# Substitutions in an antibody Fv against ferredoxin

The target was ferredoxin from Actinomycetes: MLPTRELIDSLSMHAALDTETLASVVDALSDCEEAVTACSAGMLGEQDIDRMRLSVLHDLDCGDVVVATRRLLTRATSDDSALIAAQLEVCLMACRRSHDACSRTASVHEHCRLCAAATDRAADACRRALDALRS

The starting Fv, numbered sequentially along each chain: VH: QVQLQESGPGLVKPSETLSLTCTVSGFSSDDNTVHWVRQAPGKGLEWLGVINDDEETVYNTPFTSRLTISVDTSKNQFSLKLSSVTAADTAVYYCARDESFPATHWGQGTLVTVSS VL: EIVLTQSPDFQSVTPKEKVTITCRASQSIRKNLHWYQQKPDQSPKLLIKHASMLLSGIPSRFSGSGSGTDFTLTINSLEAEDAATYYCQQFFSLPLTFGQGTKLEIK

Predicted structure:
């Protein structure tokens, strides 16, 4: 897999976010996608699956939003910063919902622990990117 | 503002059961995960165990036979019981709340001395 | 069980200097390492989560770095109020474990 920074640098364009910020967010979102995908499967194996149904949906929604955001940011060169900011807000919301769901059992179940950490990092990355766009 | 307060007897005799309570106040949430951590005088931090809102527990290996952690969710009140105590169990005992992994709110701690 | 080994155990430091504390894990914990500060007679206070994420309200002179097995906490330009014991803690695998602590004192 090519380093994200090198891929973004190869685009030879001016972007609303610097390359370091873009690469950091894209990498955090990639980790998040893997974590929520694994966590959704792990939650289905928990004893009280009826209570986990909404949490599984939050993980799946987060995965879909994260993939879309990562792809948009990988292509985000000198583009519409308003579109990028709006997508980052949605992604931040999705990461927080998944994080809250995973945090409930993070201290007990490994899949939830890994997901809570990855979604927390992804939410932080989205927030930092939003702050950078709005400065 | 979330606050945690540990309470219990400060002195426990060897071989008896140490019993502590942690009351969480100032904020009500559906997701209360509470860790118990202790610190012997002049020593480092030792994780004892955790309980979540679903009453699922995990205990540190040396304590699995002696430790019970429980919760009364209607009172936001968490309990720790450590049986068959010895002088080695003398420590400051903390409860810590994990609202958004990892634990960000700690009680002030309560000293429990095990002495014959 | 994952053992965390901090270095140094103790350090006497002059104000305004840069201080580096290390934490080594017995196996990879990726970025699942947290740093706590504990002042005398106080509860631990979380400074940094996930190896490098500084909590809100913590002075920017604190920073964390590392991944895998080797982690550092850095204090750029130490202040007198930073005299405390610092603990690393992993939340990758149960049981949760802490490092043995690093005590910083002001010269």
């Amino acid at each position: 897999m090519l380093p994200t920074r090198e891929l973004i640098d190869s685009l030879s364009m001016h972007a609303a976010l610097d390359t370091e910020t873009l690469a950091s967010v894209v990498d955090a979102l990639s980790d998040c996608e893997e974590a929520v995908t694994a966590c959704s499967a792990g939650m289905l194996g928990e004893q009280d699956i009826d209570r986990m149904r909404l949490s599984v949906l939050h993980d799946l929604d987060c995965g879909d939003v994260v993939v879309a955001t990562r792809r948009l940011l990988t292509r985000a060169t000198s583009d519409d910063s308003a579109l990028i900011a709006a997508q980052l807000e949605v992604c931040l919301m999705a990461c927080r919902r998944s994080h809250d769901a995973c945090s409930r059992t993070a201290s007990v179940h490994e899949h939830c622990r890994l997901c809570a950490a990855a979604t927390d990092r992804a939410a932080d990355a989205c927030r930092r990117a939003l702050d950078a766009l709005r400065s | 503002q979330v606050q945690l307060q540990e309470s219990g007897p400060g002195l426990v005799k060897p071989s008896e059961t140490l019993s502590l309570t942690c009351t969480v106040s100032g904020f009500s949430s559906d997701d209360n995960t509470v860790h118990w951590v202790r610190q012997a005088p002049g020593k480092g931090l030792e994780w004892l165990g955790v309980i979540n809102d679903d009453e699922e527990t995990v205990y540190n290996t040396p304590f699995t036979s002696r430790l019970t952690i429980s919760v009364d969710t209607s009172k936001n009140q968490f309990s720790l019981k450590l049986s068959s105590v010895t002088a080695a169990d003398t420590a400051v005992y903390y409860c810590a709340r994990d609202e958004s992994f990892p634990a960000t709110h700690w009680g002030q701690g309560t000293l429990v001395t095990v002495s014959s | 069980e994952i053992v965390l080994t901090q270095s140094p155990d103790f350090q006497s430091v002059t104000p305004k200097e840069k201080v580096t504390i290390t934490c080594r894990a017995s196996q990879s914990i990726r970025k699942n390492l947290h740093w706590y500060q504990q002042k005398p007679d106080q509860s631990p206070k979380l400074l940094i989560k996930h190896a490098s994420m500084l909590l809100s309200g913590i002075p920017s002179r604190f920073s964390g770095s590392g991944s895998g097995t080797d982690f550092t906490l850095t204090i750029n330009s130490l202040e007198a109020e930073d005299a405390a014991t610092y603990y690393c803690q992993q939340f990758f695998s149960l049981p949760l474990t802490f490092g043995q602590g690093t005590k910083l004192e002001i010269k």

All structures and outcomes here were computational predictions, untested by experiment.

## Trial 1

Heavy-chain D31R/A103T was combined with light-chain F92Y. D31 had salt-bridged target R104, A103 had no consistent contact, and F92 had touched target R113 and L114. The predicted consequence was stronger binding, and the variant became the baseline.

Y92 kept the old contacts, while R31 sat near the like-charged target R104. Hydrogen bonds appeared from heavy-chain N52 to target S107 and from heavy-chain S100 to target H99 and D120, although light-chain F91 lost target R113. No single substitution could be credited.

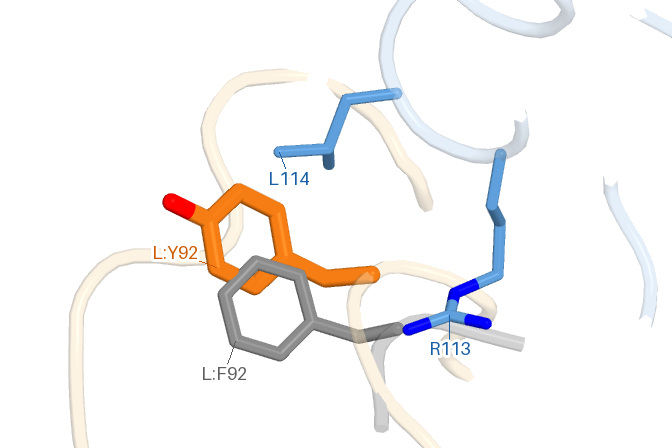
Light-chain F92Y beside target R113 and L114, with the old side chain gray, the new one orange and target residues blue. Only one of the repeated predictions is pictured each time, with dashes for its possible hydrogen bonds; the text follows the consensus of the predictions, so the two can differ.

## Trial 2

Heavy-chain R31Y and light-chain K31N replaced residues lying near target R104 and against target R121, respectively. Following these substitutions, predicted binding was greatly reduced. The complex could not be modelled reliably, leaving the cause open.

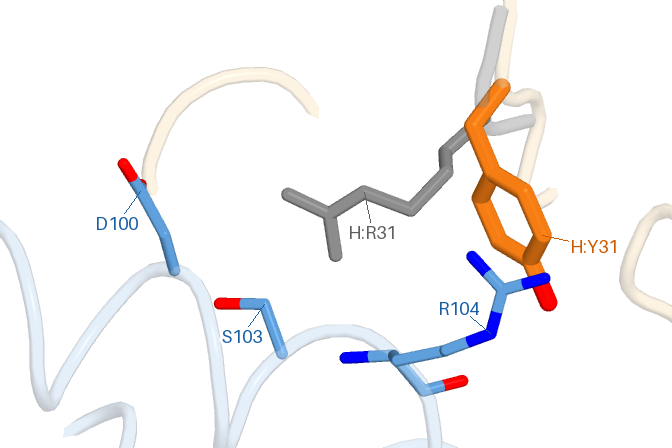
Heavy-chain R31Y overlaid on the baseline pose, with target D100, S103 and R104.

## Trial 3

Heavy-chain R31D was paired with light-chain M53Q. R31 had neighbored target R104, and M53 had rested against target R121, D124, A125 and R128. Applied to the baseline, the pair strongly disfavored modelled binding. No dependable structure emerged to separate their effects.

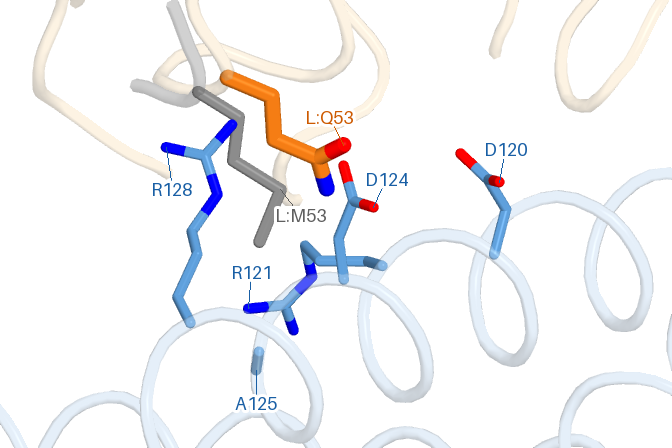
Light-chain M53Q overlaid on the baseline pose, with target R121, D124, A125 and R128.

## Trial 4

The substitutions were light-chain N32R/H50S/L54F. N32 had grazed target L114 and A117, H50 had contacted target A117, D120 and R121, and the L54 backbone had hydrogen-bonded to target R128. Together they were predicted to render the Fv a far weaker binder. Its placement was uncertain, but losing the histidine ring and its hydrogen bond to D120 may have contributed.

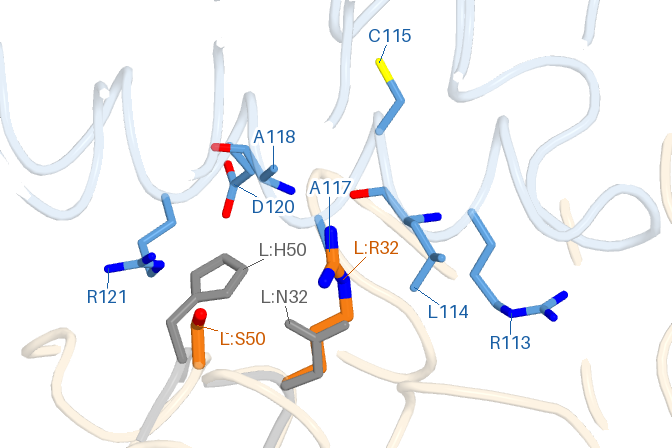
Light-chain N32R/H50S overlaid on the baseline pose, with target L114, A117, D120 and R121.

## Trial 5

Heavy-chain N52T/E56F/S100H changed residues that had contacted target S107, V108, and H99 with D120, respectively. As a result, computed affinity fell sharply. No reliable binding mode was found, so disruption of the N52 and S100 hydrogen bonds remained only a possible cause.

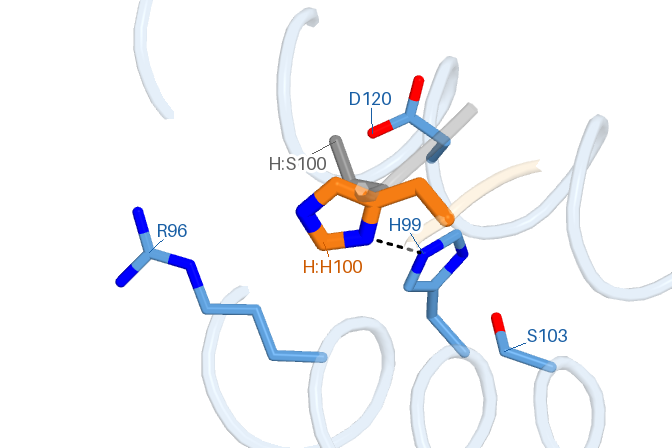
Heavy-chain S100H with target R96, H99, S103 and D120.

## Trial 6

Heavy-chain T33Y accompanied light-chain H50G/F91I. T33 had brushed target S107, F91 had touched target A117, and H50 had lain across target A117, D120 and R121. The predicted binding call was much weaker than the baseline. The geometry was unresolved, though glycine presumably could not replace the histidine's packing.

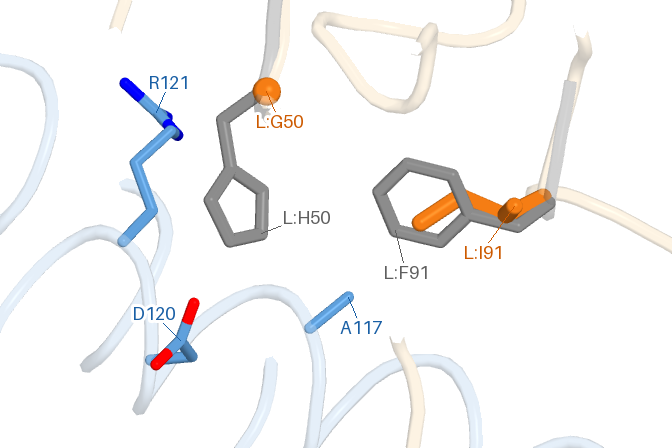
Light-chain H50G/F91I overlaid on the baseline pose, with target A117, D120 and R121.

## Trial 7

Light-chain F91D exchanged an aromatic ring against target A117 for a small acidic side chain. The consequence was stronger predicted binding, and this became the baseline.

The D91 backbone hydrogen-bonded to target R113, and heavy-chain E56 gained a salt bridge to target R51. Heavy-chain S100 lost its bond to target D120, and light-chain K49 its bridge to target D124. A negative charge plausibly suited the surroundings of R113, although D91 formed no salt bridge.

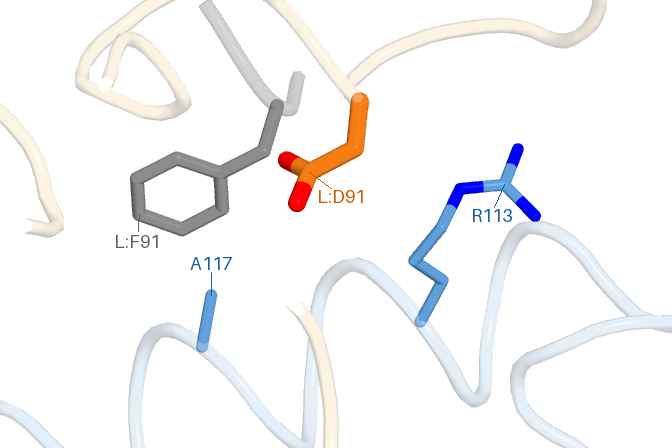
Light-chain F91D with target R113 and A117.

## Trial 8

Heavy-chain D53S was combined with light-chain S52N/D91F. Only D91 had held a consistent contact, its backbone bond to target R113. Following these substitutions, modelled binding was severely reduced. There was no trustworthy structure, but the previous trial suggested that restoring phenylalanine contributed.

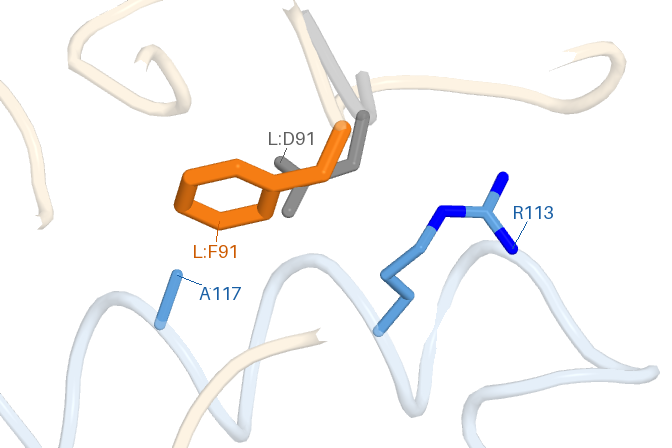
Light-chain D91F overlaid on the baseline pose, with target R113 and A117.

## Trial 9

Heavy-chain E99S shortened and neutralized a residue that had only grazed target S103. Applied to the baseline, it disfavored predicted binding.

Serine still grazed S103, but heavy-chain N52 and F101 lost contact with target S107, and heavy-chain R31 with target S103. The glutamate may have helped position the surrounding loops.

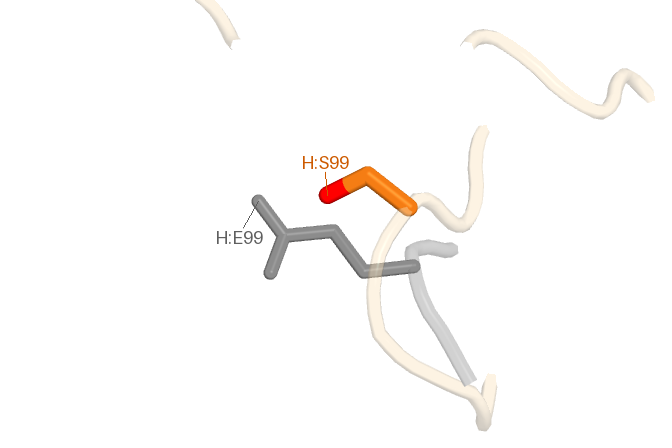
Heavy-chain E99S, with no target residue near enough to draw.

## Trial 10

Heavy-chain R31K accompanied light-chain D91T/Y92R. In this baseline, R31 had salt-bridged target D100 and touched target S103 and R104. Both light-chain residues had made backbone bonds to target R113, with Y92 also against target L114. The set was predicted to make the Fv a much poorer binder. No pose was dependable, though added positive charge near R113 could have been repulsive.

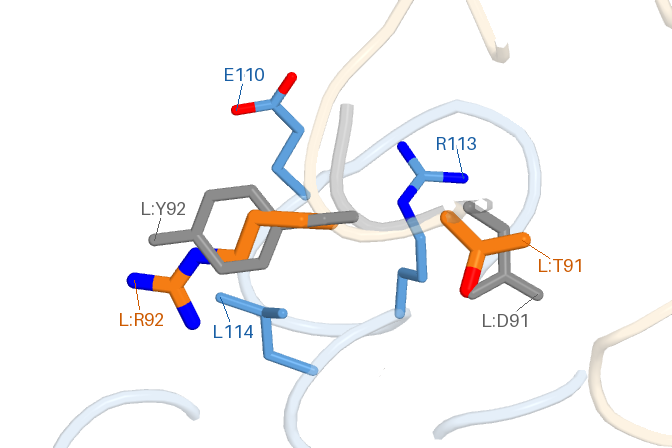
Light-chain D91T/Y92R with target E110, R113 and L114.

## Trial 11

Heavy-chain R31D alone replaced the arginine that had engaged target D100, S103 and R104. As a result, predicted affinity dropped steeply.

Aspartate kept only the packing against R104, and heavy-chain E56 lost its bridge to target R51. In this background, the arginine's pairing with D100 apparently went uncompensated once removed.

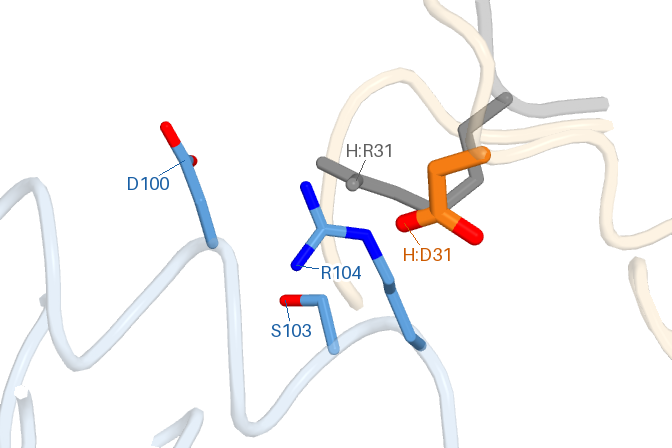
Heavy-chain R31D with target D100, S103 and R104.

## Trial 12

Heavy-chain R31Y put an aromatic ring in place of the same arginine, beside target D100, S103 and R104. The computed call was weaker binding than the baseline.

Tyrosine lost D100 and S103 but lay against R104 and hydrogen-bonded to its backbone, perhaps explaining why it cost less than aspartate had.

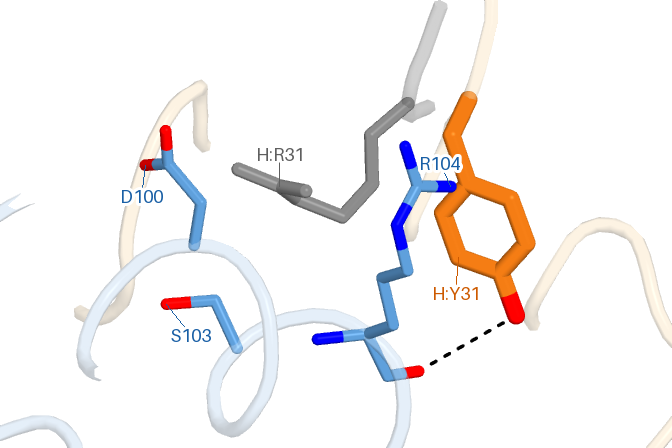
Heavy-chain R31Y with target D100, S103 and R104.

## Trial 13

Heavy-chain E56W joined light-chain K31L/M53Y. E56 had salt-bridged target R51 and touched target V108. K31 and M53 had both met target R121, with M53 also reaching target D124. The consequence was greatly weakened predicted binding. Without a reliable structure, added bulk and lost charges could not be told apart as causes.

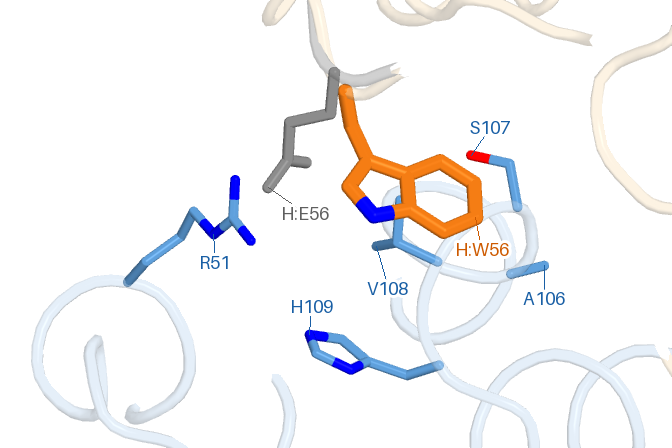
Heavy-chain E56W overlaid on the baseline pose, with target R51, S107, V108 and H109.

## Trial 14

Light-chain K49R altered a framework lysine that had salt-bridged target D120. Following the substitution, computed binding was sharply reduced.

Arginine kept the bridge and no contact was lost, so the contacts did not explain the result.

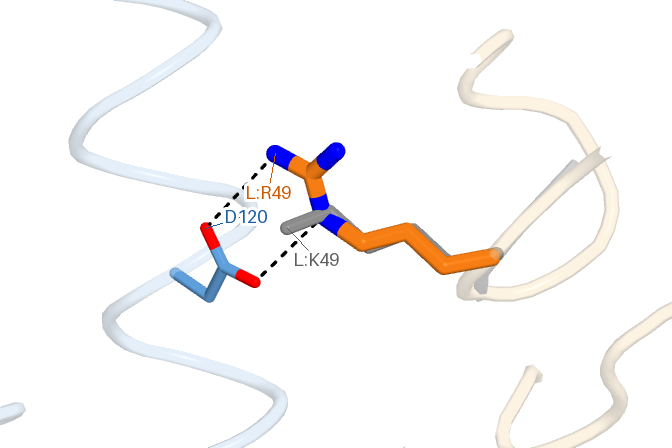
Light-chain K49R with target D120.

## Trial 15

Light-chain M53E introduced a charge where methionine had rested against target R121 and D124. Applied to the baseline, it heavily disfavored predicted binding.

Glutamate still touched R121 but brought its carboxylate close to D124. Repulsion probably outweighed the bridge that light-chain K49 regained with that aspartate.

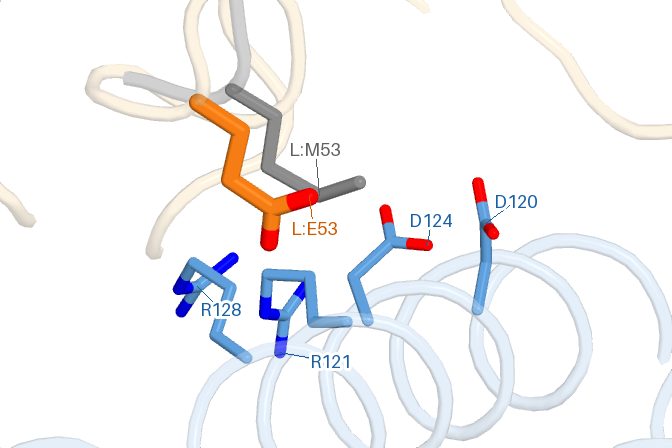
Light-chain M53E with target D120, R121, D124 and R128.

## Trial 16

The substitutions were heavy-chain R31D/T104L. R31 had engaged target D100, S103 and R104, while T104 had no consistent target contact. As a result of the pair, predicted affinity increased, and the variant became the baseline.

Heavy-chain D31 now salt-bridged target R51, which heavy-chain E56 released, and heavy-chain H35 replaced N52 in bonding to target S107. Since R31D alone had fared badly on the same baseline, T104L made the difference. Leucine had no consistent target contact either, so it may have acted through loop shape.

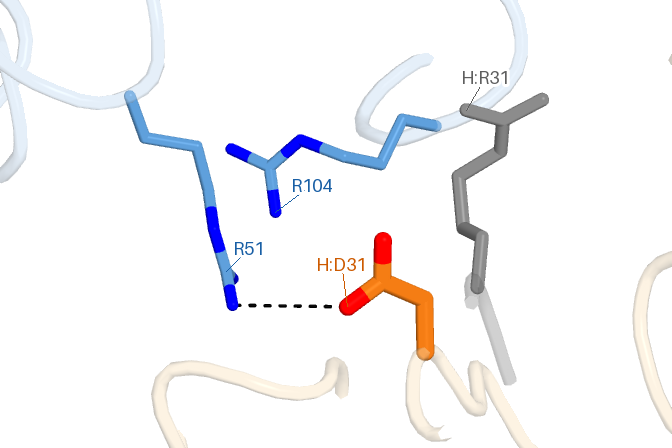
Heavy-chain R31D with target R51 and R104, the previous binder overlaid on the new pose.

## What the predictions favored

The best design came from trial 16 and carried heavy-chain A103T/T104L and light-chain F91D/F92Y, with heavy-chain D31 restored. Its interface was confidently modelled, and its predicted binding was far better than the start's.

Its sequence: VH: QVQLQESGPGLVKPSETLSLTCTVSGFSSDDNTVHWVRQAPGKGLEWLGVINDDEETVYNTPFTSRLTISVDTSKNQFSLKLSSVTAADTAVYYCARDESFPTLHWGQGTLVTVSS VL: EIVLTQSPDFQSVTPKEKVTITCRASQSIRKNLHWYQQKPDQSPKLLIKHASMLLSGIPSRFSGSGSGTDFTLTINSLEAEDAATYYCQQDYSLPLTFGQGTKLEIK

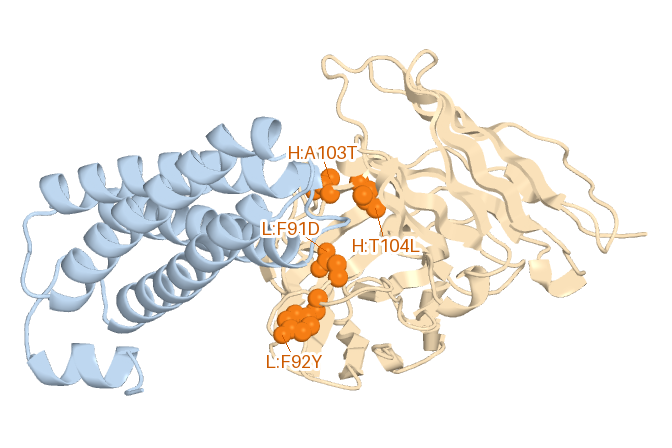
The final complex, with the target pale blue, the binder pale orange and side chains differing from the start as orange spheres.

On the heavy chain, the predictions favored acidic D31, D53 and D54 around target R51, hydrogen-bonding H35 and D98 at target S107, and aromatic F101 against target S103, A106, R113, A116 and A117. Position 31 depended on context: arginine beat aspartate and tyrosine alongside heavy-chain T104, whereas aspartate did well alongside L104.

On the light chain, they favored aspartate over phenylalanine at 91, near target R113. The best model also held aromatic Y92 against target L114, K49 and H50 bonded to target D120, and uncharged M53 across target R121 and D124. Many of these contacts on both chains were never varied alone.

The predictions argued against light-chain M53E beside target D124, the seemingly conservative light-chain K49R, and heavy-chain E99S. Every combination that replaced light-chain K31, light-chain H50 or heavy-chain E56 also fared far worse, though their individual shares remained unknown.